The target is a Bacteroidota protein of the murein L,D-transpeptidase catalytic domain family, and the sequence shown may be just one domain of it.

Target sequence: MKGFYSIIGLIYVVTTSFYLSPGAVVKNEKIKTTKVERVIETKSGNNAETASSSEVLYKSIAFDPEHELNYEVFSKALTGFENLRKAGLLTEDSHLLTICDFSMSSNTKRLWVIDLNEKKVLFNSLVAHGKNTGEEFATNFSNRESSLQSSLGFYITDATYQGDNGYSLRLLGMDKGFNDAAYRRAIVMHGANYVSDEFAAMHKRIGRSWGCPAVPKELTQPIINTIKGRNLLFIYYPDQNYLSSSEWLNA

The starting binder is a 68-residue minibinder with three helices: MSESARFDAALLAVLARIGRARNAPDAESPEGQARLEALYAESDEVYDEYSEAFKEDPILLRIRDLRQ

The two are predicted to dock like this:
Amino acid sequence: MKGFYSIIGLIYVVTTSFYLSPGAVVKNEKIKTTKVERVIETKSGNNAETASSSEVLYKSIAFDPEHELNYEVFSKALTGFENLRKAGLLTEDSHLLTICDFSMSSNTKRLWVIDLNEKKVLFNSLVAHGKNTGEEFATNFSNRESSLQSSLGFYITDATYQGDNGYSLRLLGMDKGFNDAAYRRAIVMHGANYVSDEFAAMHKRIGRSWGCPAVPKELTQPIINTIKGRNLLFIYYPDQNYLSSSEWLNA
Amino acid sequence: MSESARFDAALLAVLARIGRARNAPDAESPEGQARLEALYAESDEVYDEYSEAFKEDPILLRIRDLRQ
Repeated sequence: MKGFYSIIGLIYVVTTSFYLSPGAVVKNEKIKTTKVERVIETKSGNNAETASSSEVLYKSIAFDPEHELNYEVFSKALTGFENLRKAGLLTEDSHLLTICDFSMSSNTKRLWVIDLNEKKVLFNSLVAHGKNTGEEFATNFSNRESSLQSSLGFYITDATYQGDNGYSLRLLGMDKGFNDAAYRRAIVMHGANYVSDEFAAMHKRIGRSWGCPAVPKELTQPIINTIKGRNLLFIYYPDQNYLSSSEWLNA
Repeated sequence: MSESARFDAALLAVLARIGRARNAPDAESPEGQARLEALYAESDEVYDEYSEAFKEDPILLRIRDLRQ
């Protein structure tokens, strides 16, 4: 087990080094005299391309080619993971990314649980959004109580309980102004029968929740038992106000 | 029972009541919404009651700061 922490520490250092390195700036190829080359400036002049540590990590993850998480979403999730870990908000050995890409159709498997130590996808699942967030596609988000809308941004997973919707996972929102009311809105992950391929086939979309991320009933316990206890959950949507202002994306 | 266990028990009790209120037939009516608002306020009170006991918990400190 301690080897995984060393690997995580190494990845963290490498990621920080890449983020701090001006060598990742690839846009000024006019330094080359006659030809446009994709040469990233390096100290050695070896013409070798330098991939960021997040790119190296992403390429090492065994995604299903039919259900691959978009790299830009992964990169943002990893940035938030590193910043939340630095802030002491994740469990010490946290190595899981739970990512919901709400830019995708709700009829697609738009939830991933990624194990950064094993470099694999543990779950890839359907996930519902709130009733007033949209129909097939999520387009409207809110932090307001009783909006029936999902809240985008970074969450920390917490304790579980048996609620009115069954086995449920409490989610704590960490993005001020975007999801920080989740704790009192009782935003949780739970299972729902309306989250299935069969429901989508019959109704042209899966069902919708009160704003909670709902998963298929048969995956509820396995997913929740895997991600509970101070791990990252990221609800992504390409909202420019959020992307430019989130503390966890812009630390 | 520890302060942490009392906090967890109190909070989970409020979350269960919120879930039932959301699933009630009148949840979207003005009366249903008023019940939910009262339960949301009760959730805040649970956090307030236990915030001193959890001063070293970075999650609870973060939530307190976000409520400002």

The target's site combines strand residues such as Tyr161, Arg170 and Leu172, a helical stretch containing Tyr183 and Arg184, and loops bearing Trp210. All structures here are computed, and so is every verdict on whether a substitution helps, harms or leaves binding alone. Each mutant is built from the running best and compared with it.

What happens when the binder's Asp57, a loop residue salt-bridged to the target's Arg230, goes to Ser? The mutant ranks far lower, and no reliable bound arrangement emerges. Serine is short and uncharged, so the lost charge pairing is the likely cause.

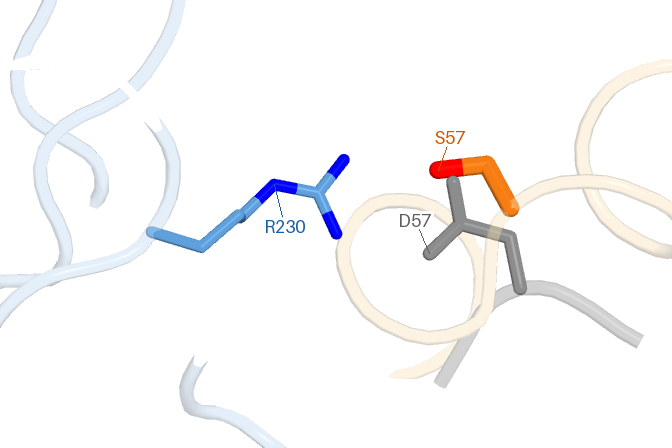
Asp57 to Ser by the target's Arg230, with the old side chain gray, the new one orange and target residues blue. Dashes in these pictures mark polar contacts in a single prediction; only those that persist from model to model count as bonds in the text.

How does the binder fare with Ile18 to Val, Arg20 to Ile and Arg67 to Lys? In helix 1, Ile18 rests on the target's Ala186 and Arg20 on Asp164, while Arg67 in helix 3 lies against Tyr183 and hydrogen-bonds to it. The trio is predicted to diminish binding sharply, leaving the placement uncertain. Each replacement has less reach, which may matter, but none can be blamed individually.

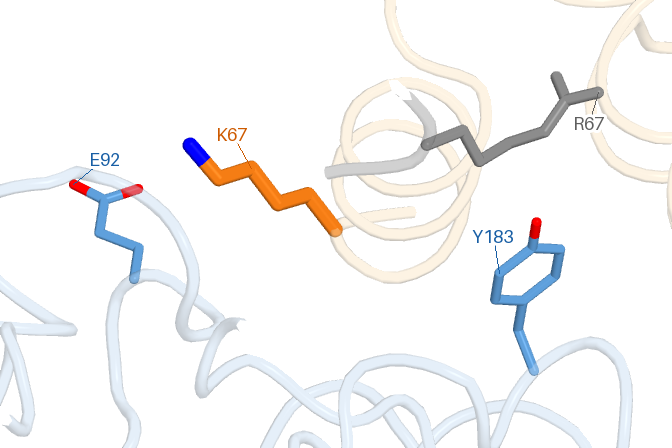
Arg67 to Lys, with the target's Glu92 and Tyr183.

What about Arg22 to Asp, in helix 1? This arginine hydrogen-bonds to the target's backbone at Arg185 and Ala186 and leans on Trp210. The mutant is far inferior by the score, with no dependable docking. Aspartate probably cannot span the gap or donate those hydrogen bonds.

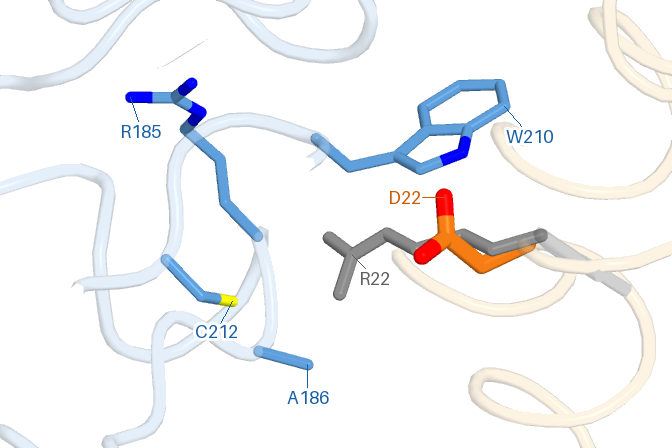
Arg22 to Asp, with the target's Arg185, Ala186 and Trp210.

What comes of Arg17 to Glu in helix 1, Tyr50 to Trp in helix 2 and Phe54 to His in the following loop, where no original residue steadily touches the target? The mutant ranks higher and becomes the running best. Trp50 reaches the target's Tyr183, while Glu17 and His54 make no lasting contact. The binder shifts: its Ser43, Asp44 and Tyr47 gain contacts with Arg184, and its Gln33, Tyr47 and Arg62 lose hydrogen bonds. The larger ring may help, but the credit belongs to the set.

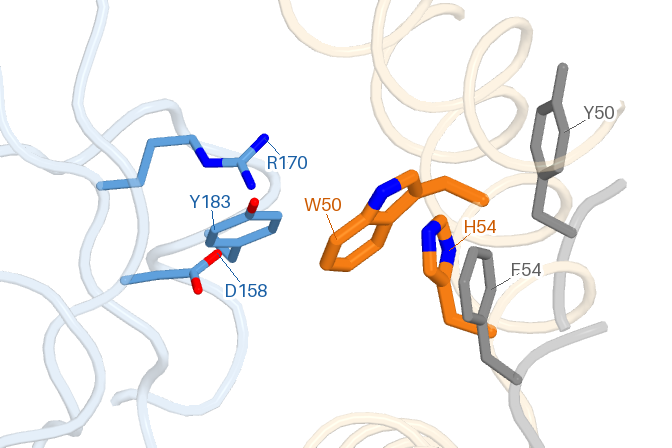
Tyr50 to Trp and Phe54 to His, with the target's Asp158, Arg170 and Tyr183.

And Lys55 to Gly, at a loop position with no stable target contact? This is predicted to diminish binding. Gly55 makes no steady contact either, yet the binder's Ser43 and Tyr47 let go of Arg184. Perhaps a more flexible loop unsettles helix 2.

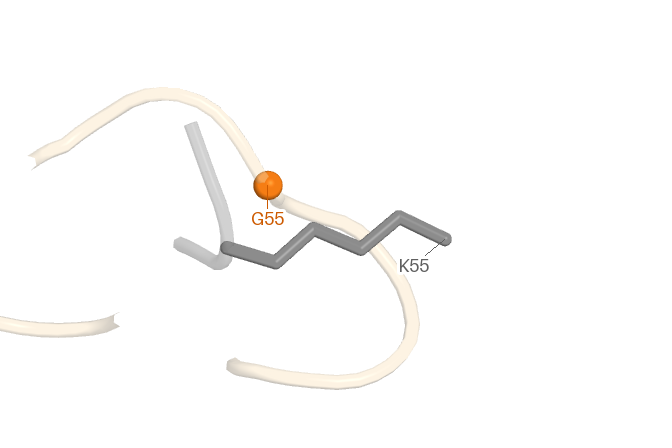
Lys55 to Gly, with no target residue near enough to draw.

What follows from Ser43 to Gly, where the helix 2 serine hydrogen-bonds to the backbone of the target's Arg184? The mutant ranks lower. That bond disappears, and the binder's Asp44 ends up near the like-charged Glu145 of the target. Both could contribute, as could glycine's weak tendency to form helices.

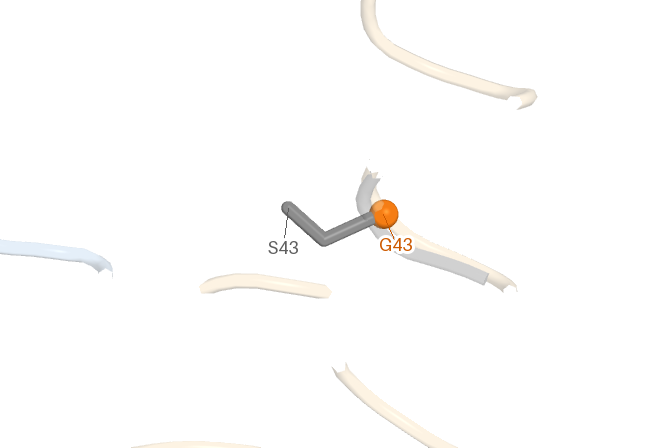
Ser43 to Gly, with no target residue within drawing range.

How about Leu15 to Lys, at a helix 1 position nestled against the target's Tyr161, Arg170 and Ala186? Predicted binding falls steeply, and the complex cannot be modelled with confidence. A positive charge probably suits neither this snug contact nor the neighboring arginine.

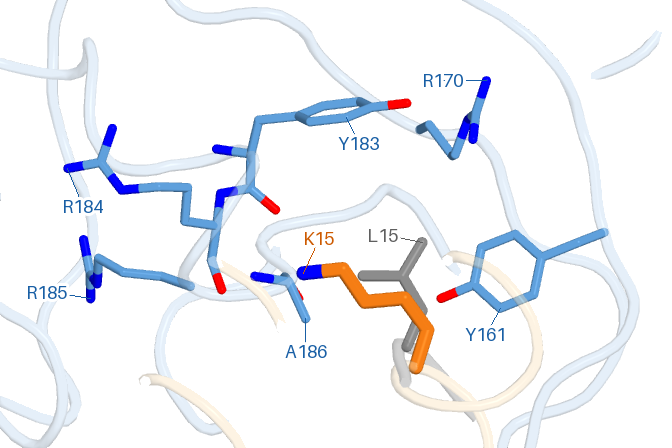
Leu15 to Lys, with the target's Tyr161, Arg170 and Ala186.

What if Leu15 goes to Met, along with Leu11 to Glu and Glu37 to Tyr? Leu11 in helix 1 now rests on the target's Tyr183, and Glu37 in helix 2 only grazes Ser146. The combination is inferior by the score. Met15 keeps leucine's partners, Glu11 forms a salt bridge with Arg170, and Tyr37 meets Glu145 and Ser146. Hydrogen bonds appear elsewhere too, but the binder's Ser43 and Tyr47 release Arg184, which may outweigh the gains.

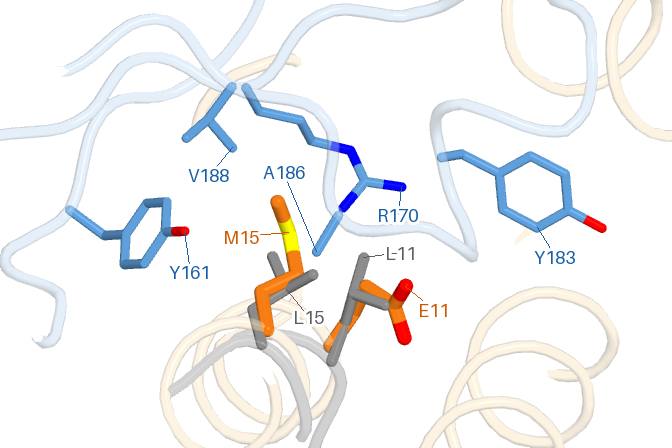
Leu15 to Met and Leu11 to Glu, with the target's Tyr161, Arg170, Tyr183 and Ala186.

Where do Leu11 to Ile, Val46 to Leu and Leu66 to Ala lead? Leu11 touches the target's Tyr183, Val46 in helix 2 has no regular partner, and Leu66 in helix 3 covers Met174, Lys176 and Asp180. The mutant ranks much lower. In a shifted complex, Ile11 merely brushes Arg170, Leu46 finds no partner, and Ala66 keeps only Asp180. Thinner hydrophobic packing is a plausible cause, though the substitutions cannot be separated.

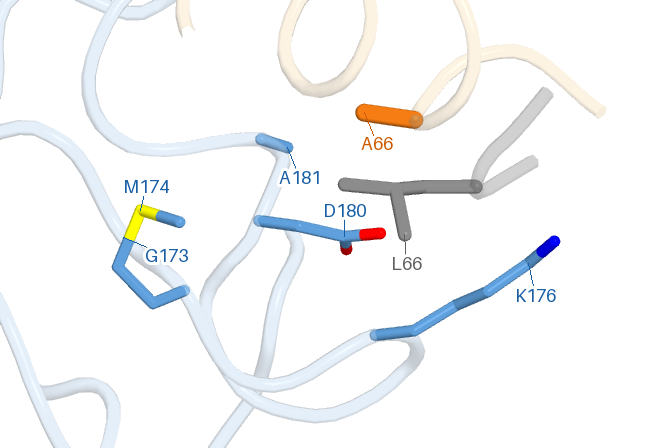
Leu66 to Ala, with the target's Met174, Lys176 and Asp180.

What does Leu11 to Arg do alone, replacing the leucine on the target's Tyr183? It is predicted to diminish binding. The binder moves, and Arg11 pairs with Asp158 but sits close to the positive Arg170. Every replacement tried here gives up the Tyr183 contact, suggesting that leucine's fit matters in this arrangement.

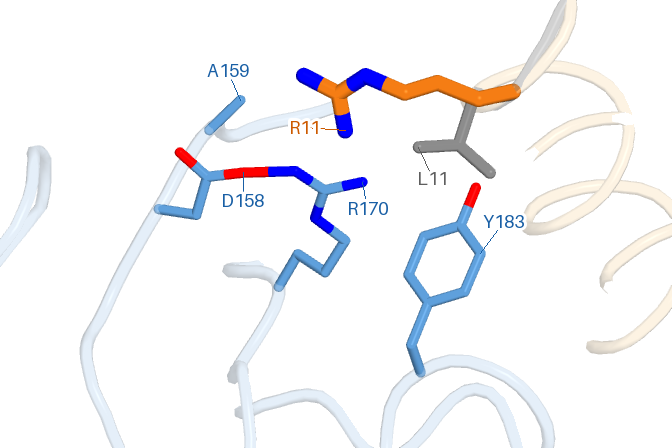
Leu11 to Arg, with the target's Asp158, Arg170 and Tyr183.

How does Leu36 to Trp play out, where helix 2 meets the target's Trp210? The result is far inferior by the score. Trp36 keeps that partner and adds Ser146 and Leu148, while the binder's Asp44 comes away from Arg184. The bulky ring may nudge the helix out of place, although the contacts hardly explain so large a drop.

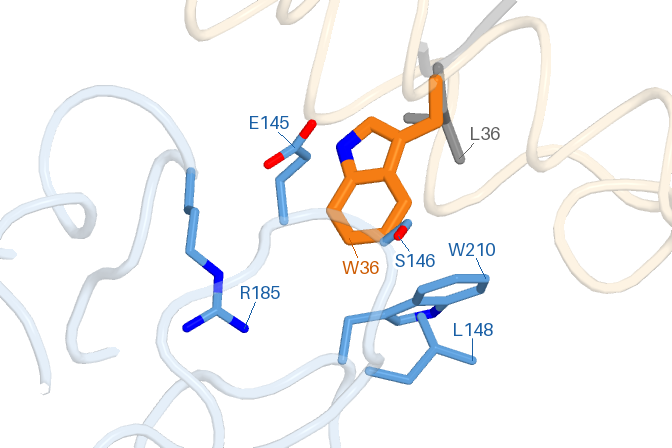
Leu36 to Trp, with the target's Ser146, Leu148 and Trp210.

And Pro58 to Val, at the start of helix 3, in only faint contact with the target's Gly88 and Leu89? The mutant ranks far lower, with no trustworthy placement. Such light contacts do not account for this. Proline may instead fix the backbone shape that presents its neighbor Asp57.

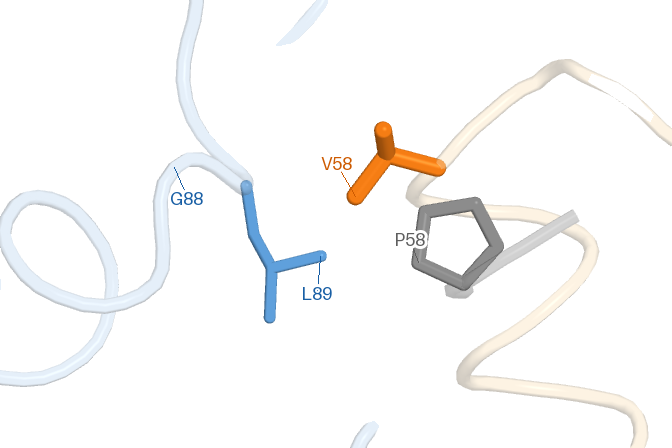
Pro58 to Val, with the target's Gly88 and Leu89.

What is the effect of Leu36 to Phe, Tyr47 to Arg and Arg62 to Leu? Leu36 touches the target's Trp210, Tyr47 in helix 2 lies on Tyr183 and Arg184, and Arg62 in helix 3 contacts Leu89 and Met174 while salt-bridging Glu247. Together they are predicted to diminish binding greatly, and no convincing complex forms. Extra bulk at 36, a positive charge facing Arg184 and the missing salt bridge are all possible causes.

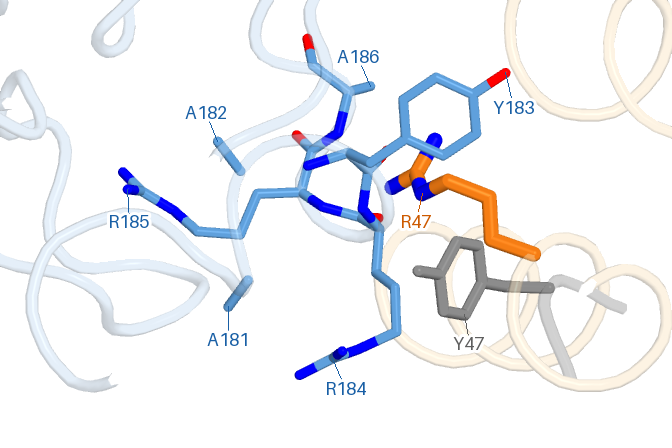
Tyr47 to Arg, with the target's Tyr183 and Arg184.

What about Leu60 to Trp, at a helix 3 position that just skims the target's Leu172? This mutant is superior by the score and becomes the running best. Trp60 settles onto Leu172, probably filling space that leucine left open.

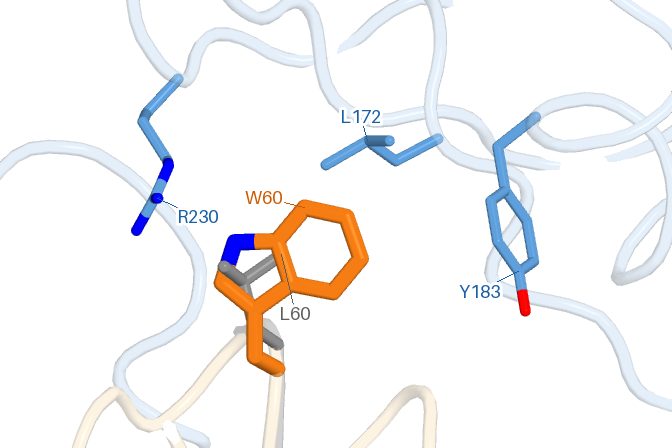
Leu60 to Trp, with the target's Leu172, Tyr183 and Arg230.

What happens with Ala16 to Leu, where the helix 1 alanine has no consistent target contact? The substitution is predicted to boost binding and is carried forward. Leu16 reaches the target's Tyr161, and the binder's Phe7 gains contacts with Ala159, Tyr161 and Arg170. A broader hydrophobic cluster around the tyrosine is the likely benefit.

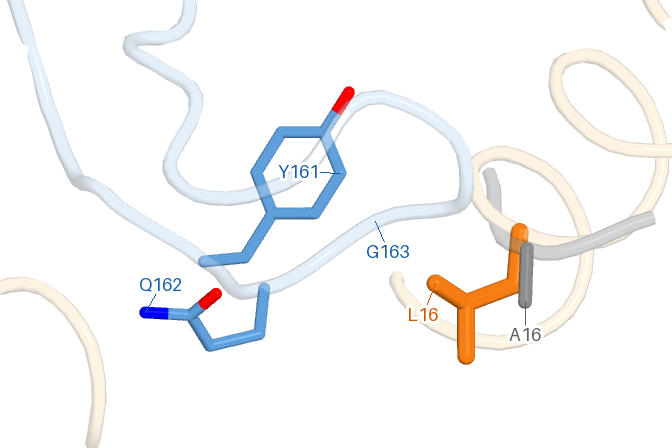
Ala16 to Leu, with the target's Tyr161, Gln162 and Gly163.

And Glu3 to Phe, near the binder's N-terminus, where glutamate lightly touches the target's Ala159 and Lys228? It ranks lower. Phe3 finds no stable partner, so the mutant may be trading a weak charge attraction for an exposed greasy ring.

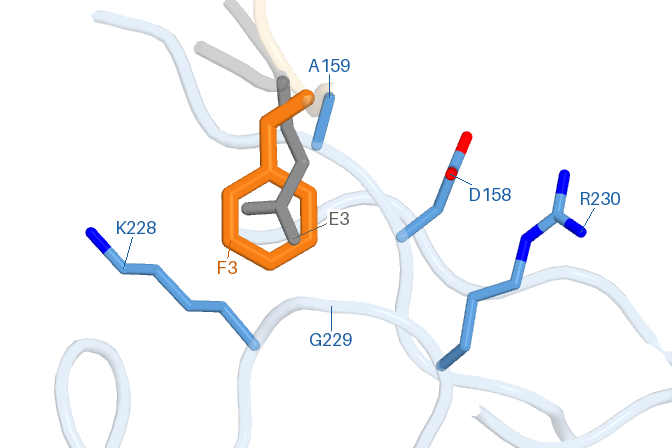
Glu3 to Phe, with the target's Ala159, Lys228 and Arg230.

The overall best carries Ala16 to Leu, Arg17 to Glu, Tyr50 to Trp, Phe54 to His and Leu60 to Trp. It ranks far higher than the start, with a confidently predicted interface.

Final sequence: MSESARFDAALLAVLLEIGRARNAPDAESPEGQARLEALYAESDEVYDEWSEAHKEDPIWLRIRDLRQ

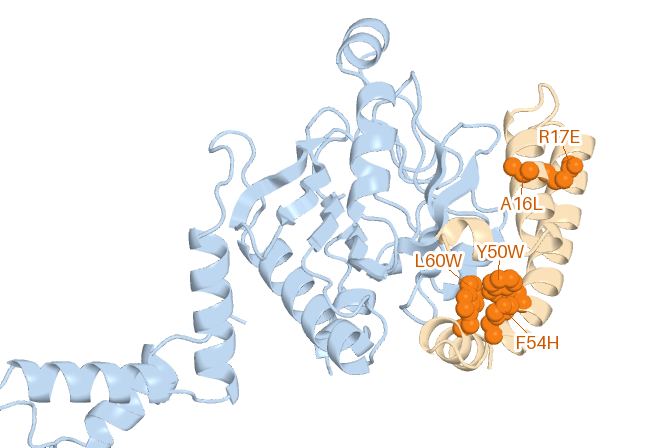
The final complex, with the target pale blue, the binder pale orange and the changed side chains as orange spheres.

For this target, the predictions favor hydrophobic binder residues over the strands: Phe7, Leu12, Leu15 and Leu16 around the target's Tyr161, and a large aromatic at 60 over Leu172. In the final model, Trp60 also reaches Arg170 and Tyr183, while Trp50 and Leu11 no longer show steady contacts.

Around that packing, they favor a long hydrogen-bond donor at binder position 22 for the target's Arg185 and Ala186 backbone, an acid at 57 for Arg230, serine at 43 for the Arg184 backbone, leucine at 36 against Trp210, and proline at 58. The binder's Tyr47, Arg62 and Leu66 also look worth keeping, though they were changed only in groups.

The predictions argue against positive charge at binder positions 11 and 15, aromatic bulk at 3 and 36, and glycine at 43 and 55. They also caution against trading away contacts with the target's Arg184, since new contacts elsewhere do not by themselves bring a higher rank.